# Side-chain swaps in a minibinder against a DUF4253 protein

The target was a bacterial DUF4253 domain-containing protein.

Target sequence: MRKKLEEKIIDQGYPDAPTAPIISLEDFFEGNEDEGSIGCNLLEHPGIEAFYNVLLGIRNKENVQDVLVEIMEIEDDEDYWAFSERIYILTSAEMSEVEEWTEQLQPSEIDEGYAFGKPPVAPDLKEGYKVFSIWWD

Starting minibinder sequence: GLTREEFERRLEEAARLLAEYIDDPEIFREAVEFLREAGDAEDARRRAQKLRREFLPEYGGDHPYTLVILRVHALFRR

Here is the predicted structure of the unmutated complex.
């Protein structure tokens, strides 16, 4: 799982590509026991399982097209999972709804759009949908 | 971005915070040296995140070493 994940990240041009790698919830969360891999600066981290369950719940909504994990960095040390500080929610919902959906994960910022431009592997948006960036500082 | 002077002041403040809360001299020295390798505030922010990722499994989230890294990270927040 972890080695296959790293291959997907490298295949997207990490670390030199102008856009950051994006991967599915399953690719990031299945087998991941590294609480430092996302939300690492949260004082009271809810746990990897809680992150996964909340984000899965968001993806299951009828007005959500996808929820994608942005990868900031991978480590040579196999004791560390791929590091993420941002996810994207592709949805027709308004910002205020996205804020409510993600509140329990205590994100630092929510913005509209891809932070580093649209990754080539990102799906085309359905009509009326937009991208929200959910970032943990 | 930060001016060079502001960035250097924030690095000095980070070293001061680390000195106050990290009583193991080897851990303190390694942390300060790692942060001082940063070329700008964004690099320092990422280095602080790496320190927290290293300290969390070793010391736990409630340990002074792990907690001070949050304050260091905040010095380089966007």
């Amino acid at each position: 799982m972890r080695k296959k994940l790293e291959e997907k990240i490298i295949d997207q041009g990490y670390p030199d590509a102008p856009t950051a790698p994006i991967i599915s919830l399953e690719d990031f969360f299945e087998g991941n026991e590294d609480e430092g891999s996302i939300g690492c600066n949260l004082l009271e981290h809810p746990g990897i399982e809680a992150f996964y369950n909340v984000l899965l719940g968001i993806r299951n909504k009828e007005n959500v097209q996808d929820v994608l994990v942005e990868i900031m960095e991978i480590e040579d040390d196999e004791d560390y999972w791929a590091f993420s500080e941002r996810i994207y929610i592709l949805t027709s919902a308004e910002m205020s709804e996205v804020e409510e959906w993600t509140e329990q994960l205590q994100p630092s910022e929510i913005d509209e759009g891809y932070a580093f431009g649209k990754p080539p592997v990102a799906p085309d948006l359905k009509e009326g949908y937009k991208v929200f960036s959910i970032w943990w500082d | 971005g930060l001016t060079r002077e502001e960035f250097e002041r924030r690095l000095e403040e980070a070293a001061r915070l680390l000195a106050e809360y990290i009583d193991d001299p080897e851990i303190f020295r390694e942390a300060v040296e790692f942060l001082r390798e940063a070329g700008d505030a964004e690099d320092a922010r990422r280095r602080a995140q790496k320190l927290r990722r290293e300290f969390l499994p070793e010391y736990g989230g409630d340990h002074p070493y792990t907690l001070v890294i949050l304050r260091v990270h905040a010095l380089f927040r966007r």

Every effect on binding described here, like every structure, was predicted by computation rather than measured.

## 1. H73N

The binder's H73, on helix 4, lay against the target's N41 and D137 and hydrogen-bonded to both. The swap H73N replaced its ring with a smaller amide.

The variant ranked worse than the starting design, which remained the reference, the design to beat. N73 could not be placed reliably in the model, so its contacts were unknown. One possibility was that asparagine, although polar, lacked the reach to span both target residues.

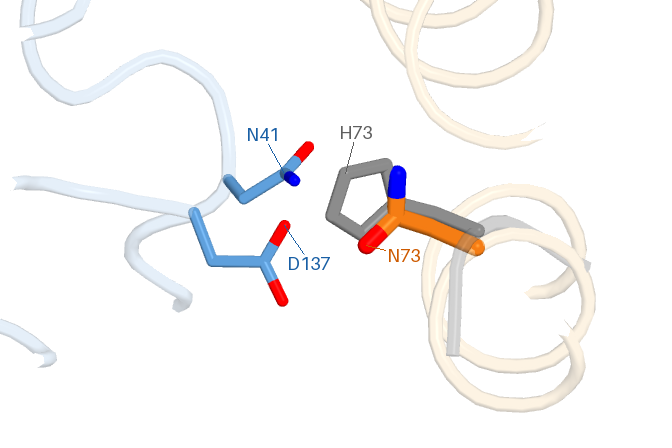
The H73N swap, with the old side chain in gray, the new one in orange and the target's N41 and D137 in blue. Only one of the repeated predictions is pictured each time, with dashes for its possible hydrogen bonds; the text goes by what most predictions agree on, which may be fewer bonds.

## 2. P57R

P57, on the binder's helix 3, had no lasting contact with the target. P57R put a long, positively charged side chain there.

This variant ranked better and became the reference. R57 formed a salt bridge with the target's D79 and rested against both D79 and Y80. Among other shifts, the binder's R46 paired with target E85, while binder Q49 lost its hydrogen bond to that residue. Arginine probably helped by reaching an acidic loop beyond proline's range, though removing a proline may also have eased strain in the helix.

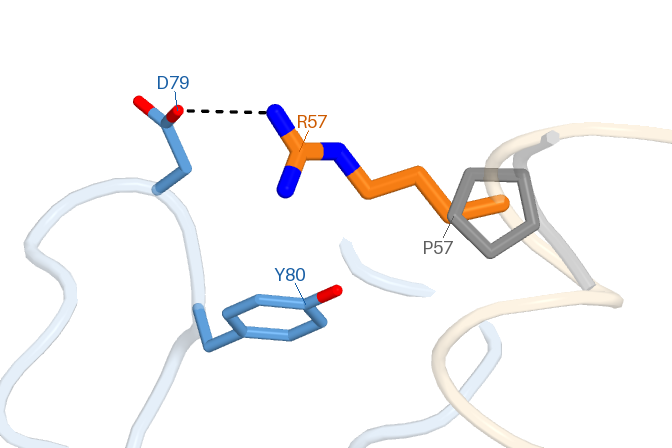
P57R beside the target's D79 and Y80.

## 3. R52G

From helix 3, the binder's R52 hydrogen-bonded to the target backbone at C40 and L42 and leaned on C40. R52G removed the side chain entirely.

The result ranked worse than the reference. G52 held no stable contact, and the neighboring binder residue R53 lost its links to target D34 and G36, picking up a salt bridge to E73. R52 seemed both to grip the target's loop and to help keep its neighbor in position. Glycine's flexibility may have added to the cost.

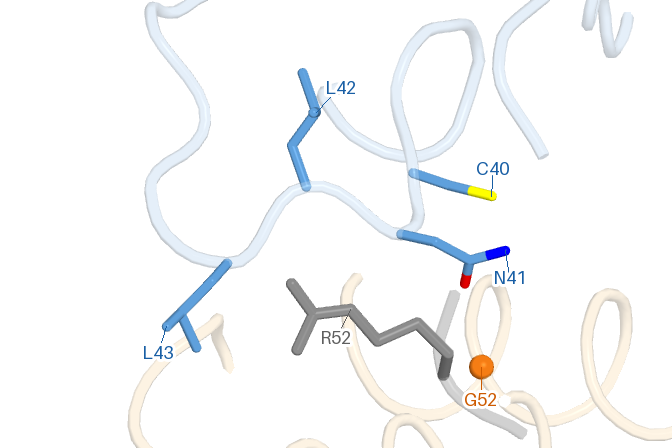
R52G with the target's C40, N41, L42 and L43.

## 4. P25E and E54R

This variant combined P25E on helix 2 with E54R on helix 3. P25 had no regular partner on the target, and E54 only grazed the target's Y80.

Together the swaps ranked better, and both were carried forward in the new reference. E25 stayed out of the interface, R54 settled against Y80, and the binder's Q49 regained its hydrogen bond to target E85. Trading a negative charge for a positive one plausibly suited this acidic surface, while losing a proline could have steadied helix 2. Neither swap was tested alone, so the credit could not be divided.

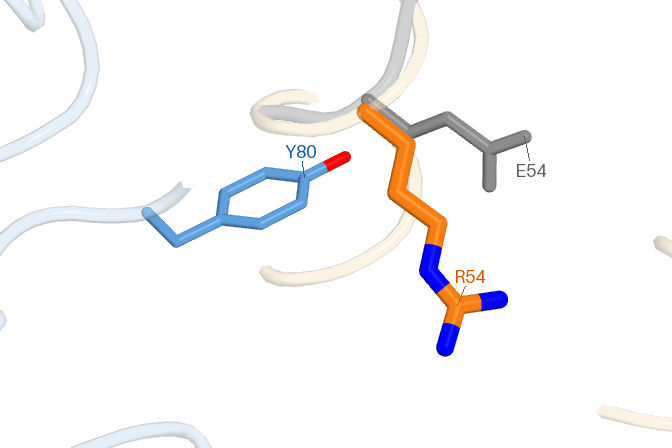
E54R next to the target's Y80.

## 5. R53L

The binder's R53, on helix 3, made a salt bridge with target D34, hydrogen-bonded to the backbone of G36 and W81, and nestled against G36, Y80 and F83. R53L exchanged it for a purely hydrophobic residue.

Leucine ranked far worse. It touched the target's G36, C40 and F83, but the salt bridge and backbone bonds were gone, and binder R52 also lost its bond to target L42. The site apparently needed a charged, hydrogen-bonding tip as well as a nonpolar stalk.

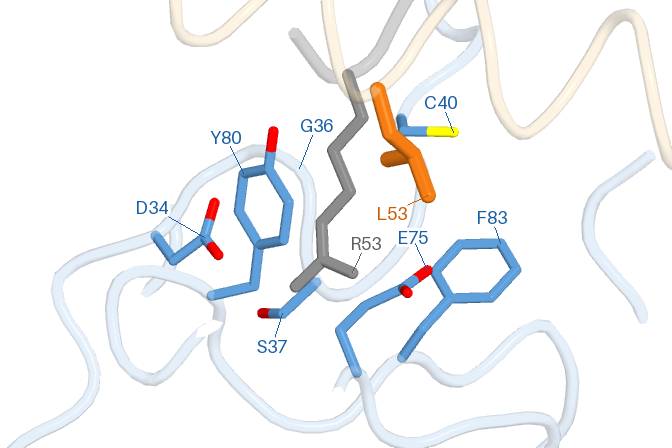
R53L among target residues including D34, G36, C40, Y80 and F83.

## 6. T3S

T3 sat in a loop near the binder's N-terminus, without a consistent target contact. T3S trimmed a methyl group from it.

The ranking was essentially unchanged, and the reference kept its threonine. S3 did not engage the target either, as one would expect of a mild swap away from the interface. The hydrogen bond from binder Q49 to target E85 dropped out at no evident cost.

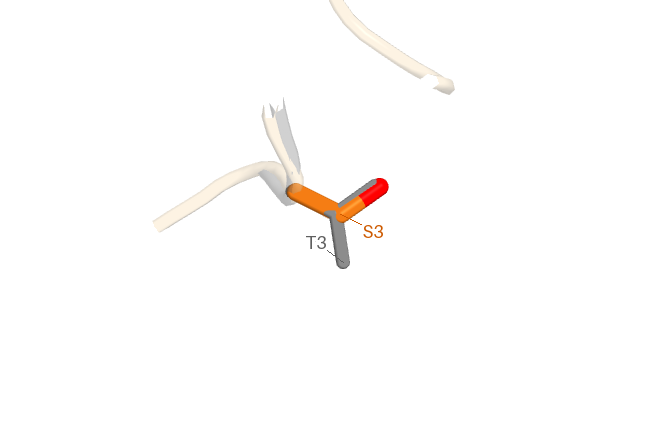
T3S, with no target residue near enough to be drawn.

## 7. R54D and L70A

In the reference, the binder's R54 lay against target Y80, and L70 on helix 4 covered target N41 and L43. R54D reversed the charge at the first position, and L70A shortened the second.

The pair ranked far worse. D54 formed a hydrogen bond with Y80, while A70 kept only a glancing contact with L43. An added negative charge near an acidic surface and the loss of leucine's packing were both plausible causes, which this variant could not separate.

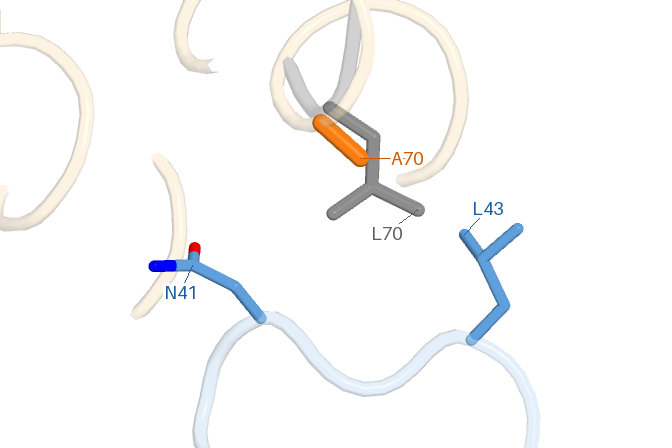
L70A facing the target's N41 and L43.

## 8. H73Q

H73Q placed a flexible amide where the binder's histidine had touched and hydrogen-bonded to both N41 and D137 of the target.

Against the reference, it ranked worse. Q73 preserved the hydrogen bond to N41 but lost D137, along with the close packing against either residue. Glutamine is longer than asparagine, so length alone was an unlikely explanation for the two results here. Histidine's flat, rigid ring probably presented its nitrogens in a better arrangement for bridging the two partners.

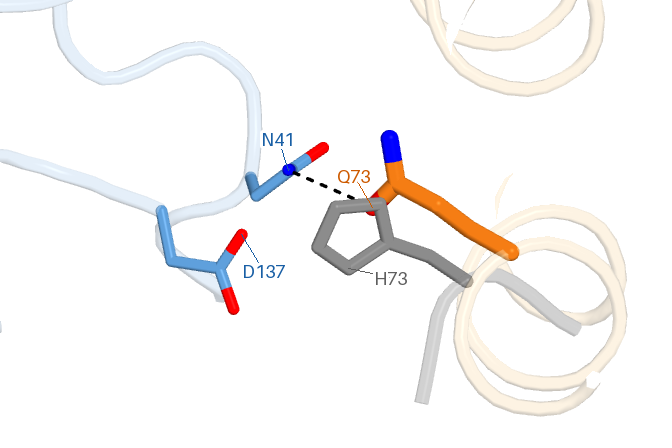
H73Q with the target's N41 and D137.

## 9. R9D

R9, on the binder's helix 1, made no sustained contact with the target. R9D turned its positive charge negative.

The variant ranked about level with the reference and was not kept. D9 found no target partner, and contacts elsewhere stayed as they were. This suggested that any preference for positive charge was local to the interface, with overall charge mattering less.

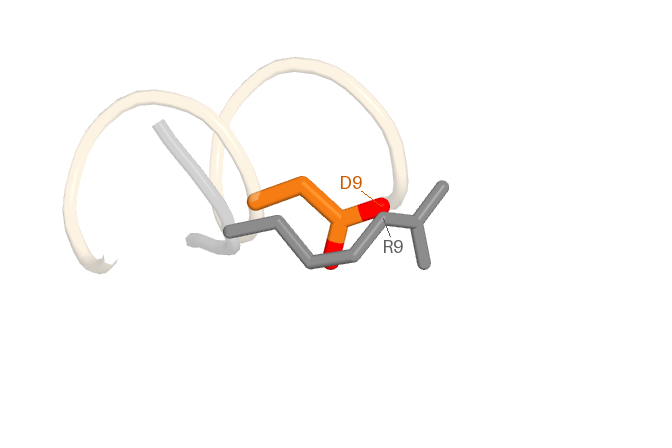
R9D, with no target residue close enough to appear.

## 10. L70G

The binder's L70 rested on the target's N41 and L43. L70G took away its side chain, this time with no accompanying swap.

That design ranked far worse. G70 no longer held on to the target, and the binder's L56 lost its contact with target C40. The likely cost was the missing hydrophobic cover over this part of the loop, perhaps compounded by glycine loosening helix 4. The result also made L70A a credible contributor to the drop in variant 7.

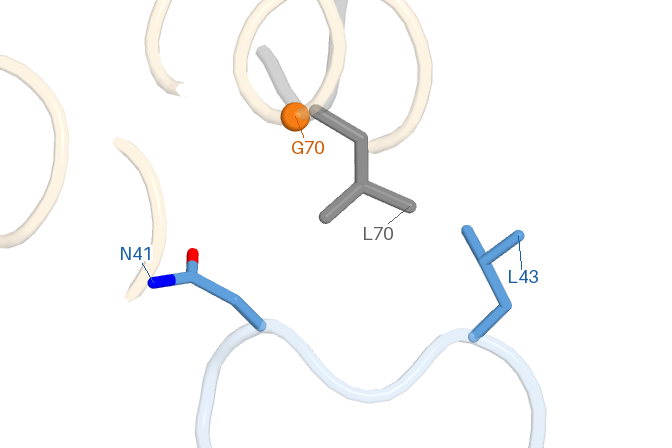
L70G opposite the target's N41 and L43.

## 11. L70V

L70V replaced the same leucine, which spanned target N41 and L43, with a hydrophobic side chain one carbon smaller.

Valine ranked worse, though the drop was less severe than with glycine. V70 still met L43 but no longer N41, and the binder's Q49 and L56 both came away from target C40. The series pointed to reach as the important property, since valine did part of leucine's job and glycine none of it.

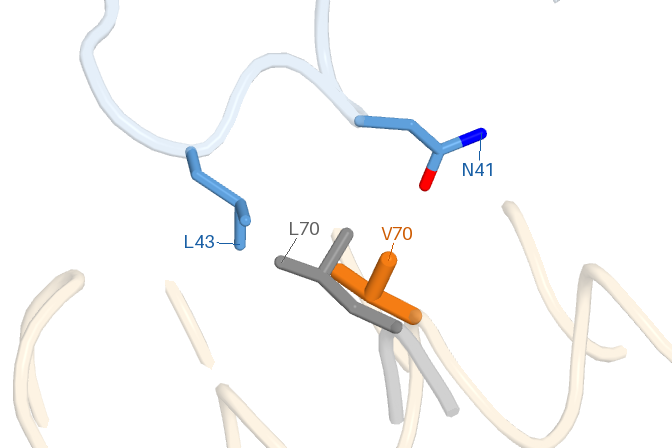
L70V alongside the target's N41 and L43.

## 12. K50H and R78F

The binder's K50, on helix 3, formed a salt bridge with target E73, while R78 at the binder's tail just brushed target E109 and W135. The swaps were K50H and R78F.

This combination ranked worse. H50 hydrogen-bonded to the target's E73 and E75 without forming a salt bridge, and F78 found nowhere to settle on the target. Histidine is mostly uncharged at neutral pH, so both swaps removed positive charge near acidic residues. Either could have weakened the predicted binding.

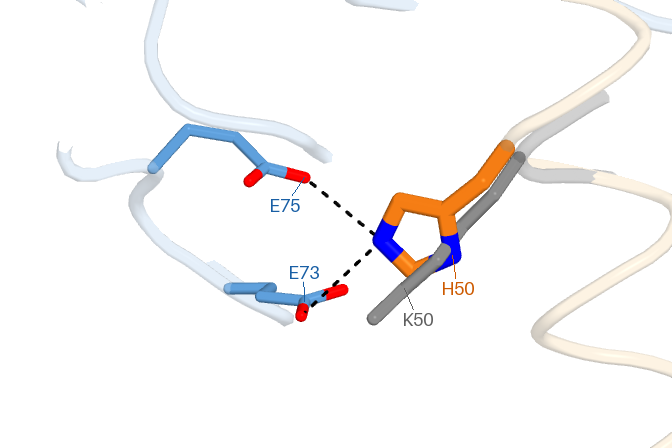
K50H near the target's E73 and E75.

## 13. R53Y

R53Y introduced an aromatic ring with a hydroxyl group. The arginine it replaced had paired with target D34, bonded to the backbone of G36 and W81, and pressed against G36, Y80 and F83.

Tyrosine ranked far worse, even though it made plenty of contact. Y53 hydrogen-bonded to D34 and the W81 backbone and fitted against D34, G36, S37, Y80 and F83. Like leucine, however, it lacked the salt bridge to D34 and the bond to the G36 backbone. Those shared losses suggested that filling the space could not substitute for arginine's charged guanidinium group.

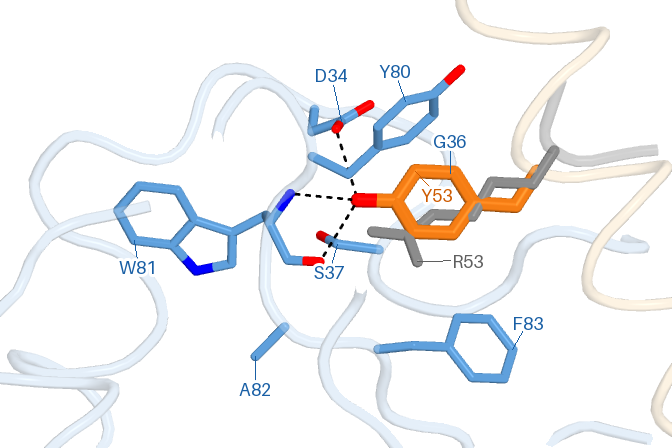
R53Y amid target residues including D34, G36, S37, Y80, W81 and F83.

## 14. L56M and R78Q

L56, on the binder's helix 3, sat against target C40, and the binder's R78 skimmed target E109 and W135. This variant carried L56M and R78Q.

It ranked worse than the reference. M56 lay against the target's E35 and G36 instead of C40, and Q78 made no lasting contact. Binder Q49 also left C40, although binder R53 moved onto it. Branched leucine may have fitted beside the cysteine better than flexible methionine, but the charge lost at position 78 could equally have mattered.

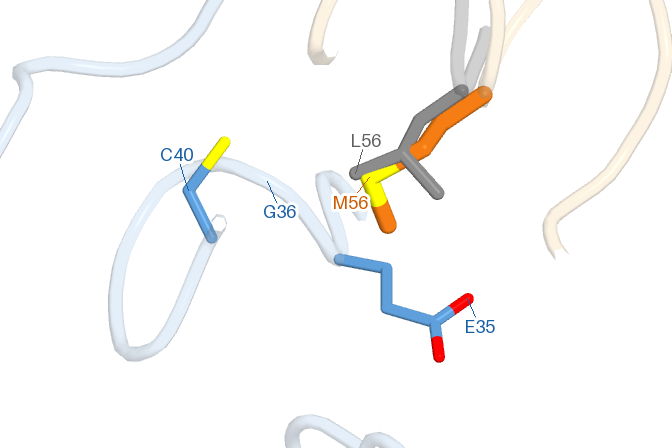
L56M with the target's E35, G36 and C40.

## 15. R46Q and I69L

The binder's R46, on helix 3, leaned on target M72, whereas I69 on helix 4 had no persistent target contact. They were changed together by R46Q and I69L.

The outcome was a worse ranking. Q46 still touched M72 and L69 stayed off the target, so the contacts offered no clear explanation. Removing a positive charge near the target's E85 was one candidate, and altered packing within the binder was another.

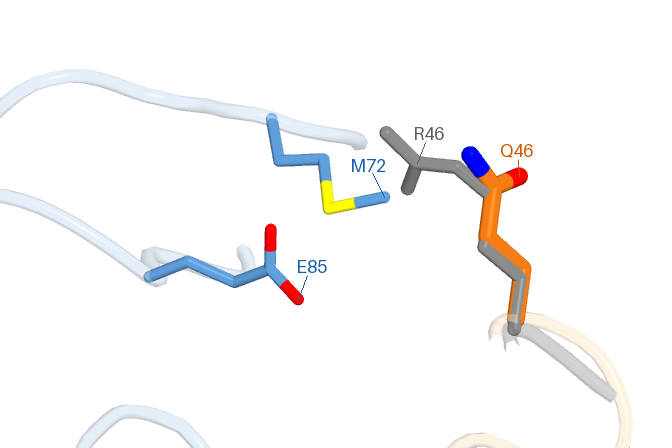
R46Q beside the target's M72 and E85.

## 16. R52Y and L67F

R52Y and L67F each added an aromatic ring to the binder. R52 had touched target C40 and bonded to the backbone of C40 and L42, while L67 on helix 4 had only faint contact with target L43.

The double swap ranked worse. Y52 lay against the target's C40 and N41 without the backbone hydrogen bonds, F67 gained no stable contact, and several nearby interactions rearranged. As with R52G, losing arginine's hold on the backbone was a likely cause, although L67F could have contributed.

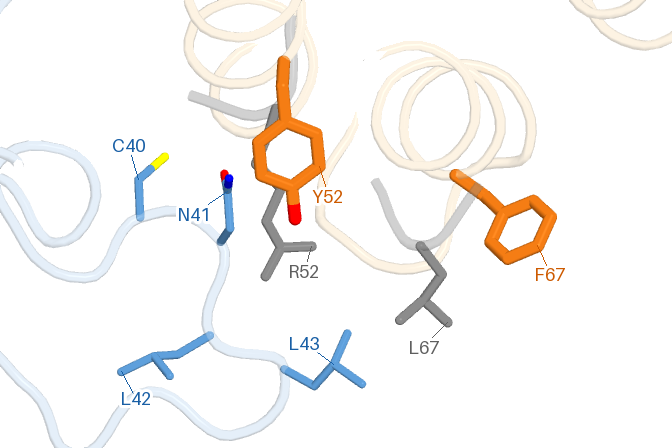
R52Y and L67F around the target's C40, N41, L42 and L43.

## 17. R46L and R78Q

R46L put a hydrophobic residue where the binder's arginine met target M72. It came with R78Q, at the tail position that lightly touched target E109 and W135.

This variant also ranked worse. L46 kept the M72 contact and Q78 had no firm partner, while binder L56 and H73 lost their packing against target C40 and N41, respectively. Both replacements at position 46 had preserved contact with M72, hinting that arginine offered something more, perhaps its charge. Neither was tested alone, however, and nor was any swap at position 78.

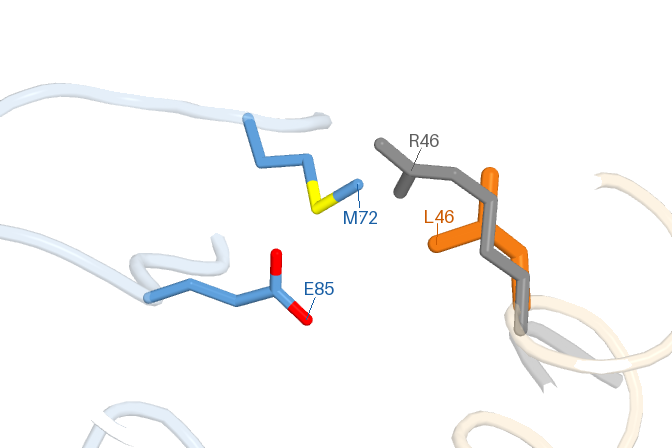
R46L next to the target's M72 and E85.

## 18. Q49N

The binder's Q49, on helix 3, was tucked against target C40 and F83 and hydrogen-bonded to E85. Q49N kept the amide but shortened its tether by one carbon.

The variant ranked better and took over as the reference. N49 retained those contacts and added a hydrogen bond to the target's N41, and binder R53 gained contact with C40. The shorter side chain probably held its amide where it could serve both N41 and E85, with less flexibility to give up in the complex.

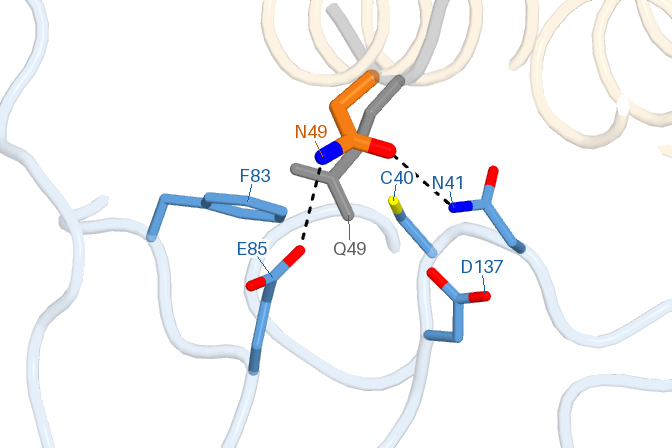
Q49N among the target's C40, N41, F83, E85 and D137.

## 19. H73N

H73N was made again, now on the reference containing N49. The binder's histidine still lay against target N41 and D137 and hydrogen-bonded to each.

Once more the swap ranked worse, and histidine stayed. This time N73 had a defined position, with a hydrogen bond to N41 and no hold on D137. That matched glutamine's behavior and supported the idea that the ring's value lay in engaging both residues at once.

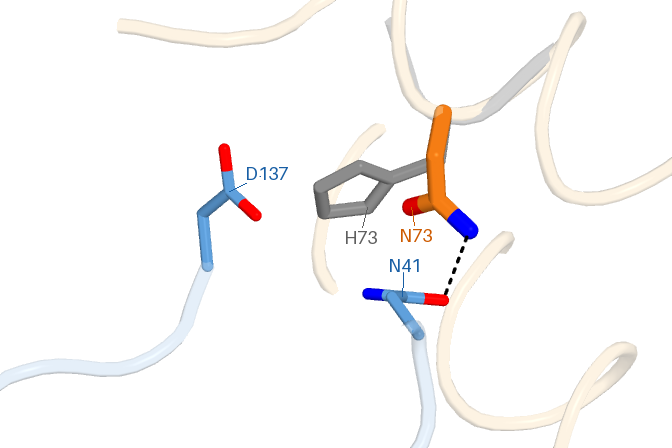
H73N shown with the target's N41 and D137.

## What this target wants from a binder

The best design overall was variant 18, which carried P25E, Q49N, E54R and P57R. It ranked far better than the start, and its interface was predicted with confidence.

Final sequence: GLTREEFERRLEEAARLLAEYIDDEEIFREAVEFLREAGDAEDARRRANKLRRRFLREYGGDHPYTLVILRVHALFRR

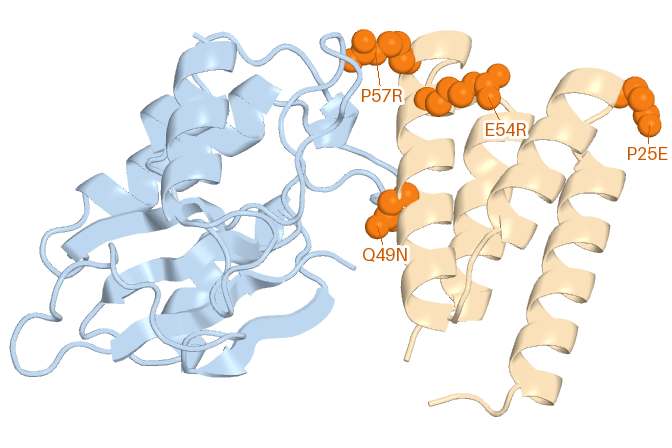
The final complex, with the target in pale blue, the binder in pale orange and the side chains that differ from the start as orange spheres.

The predictions favored a positively charged helix 3 laid across the target's acidic surface. In the final model, binder R45 formed salt bridges with target E85 and D137, R46 with E73, and K50 with E73 and E75. The added R57 paired with target D34, bonded to the backbone of D79 and rested on D79 and Y80. Beyond helix 4, binder R77 paired with target D137. R45 and R77 were never swapped, so their importance was inferred from contacts alone.

At the center, the predictions favored side chains with a specific fit. Arginine at binder position 53 combined salt bridges, backbone hydrogen bonds and aromatic packing, and arginine at 52 held the target backbone at C40 and L42. Around the target's N41, the preferred binder residues were a short amide at 49, a full-length leucine at 70 and a histidine at 73 that also reached target D137. Leucine at 56 and positive residues at 46, 50, 54 and 78 had weaker support, because they were only varied in pairs.

The swaps to avoid, by these predictions, were uncharged replacements for R52 or R53, smaller residues at 70 and amides at 73, with the largest penalties among single swaps at 53 and 70. The single swaps away from the interface, at positions 3 and 9, made little difference.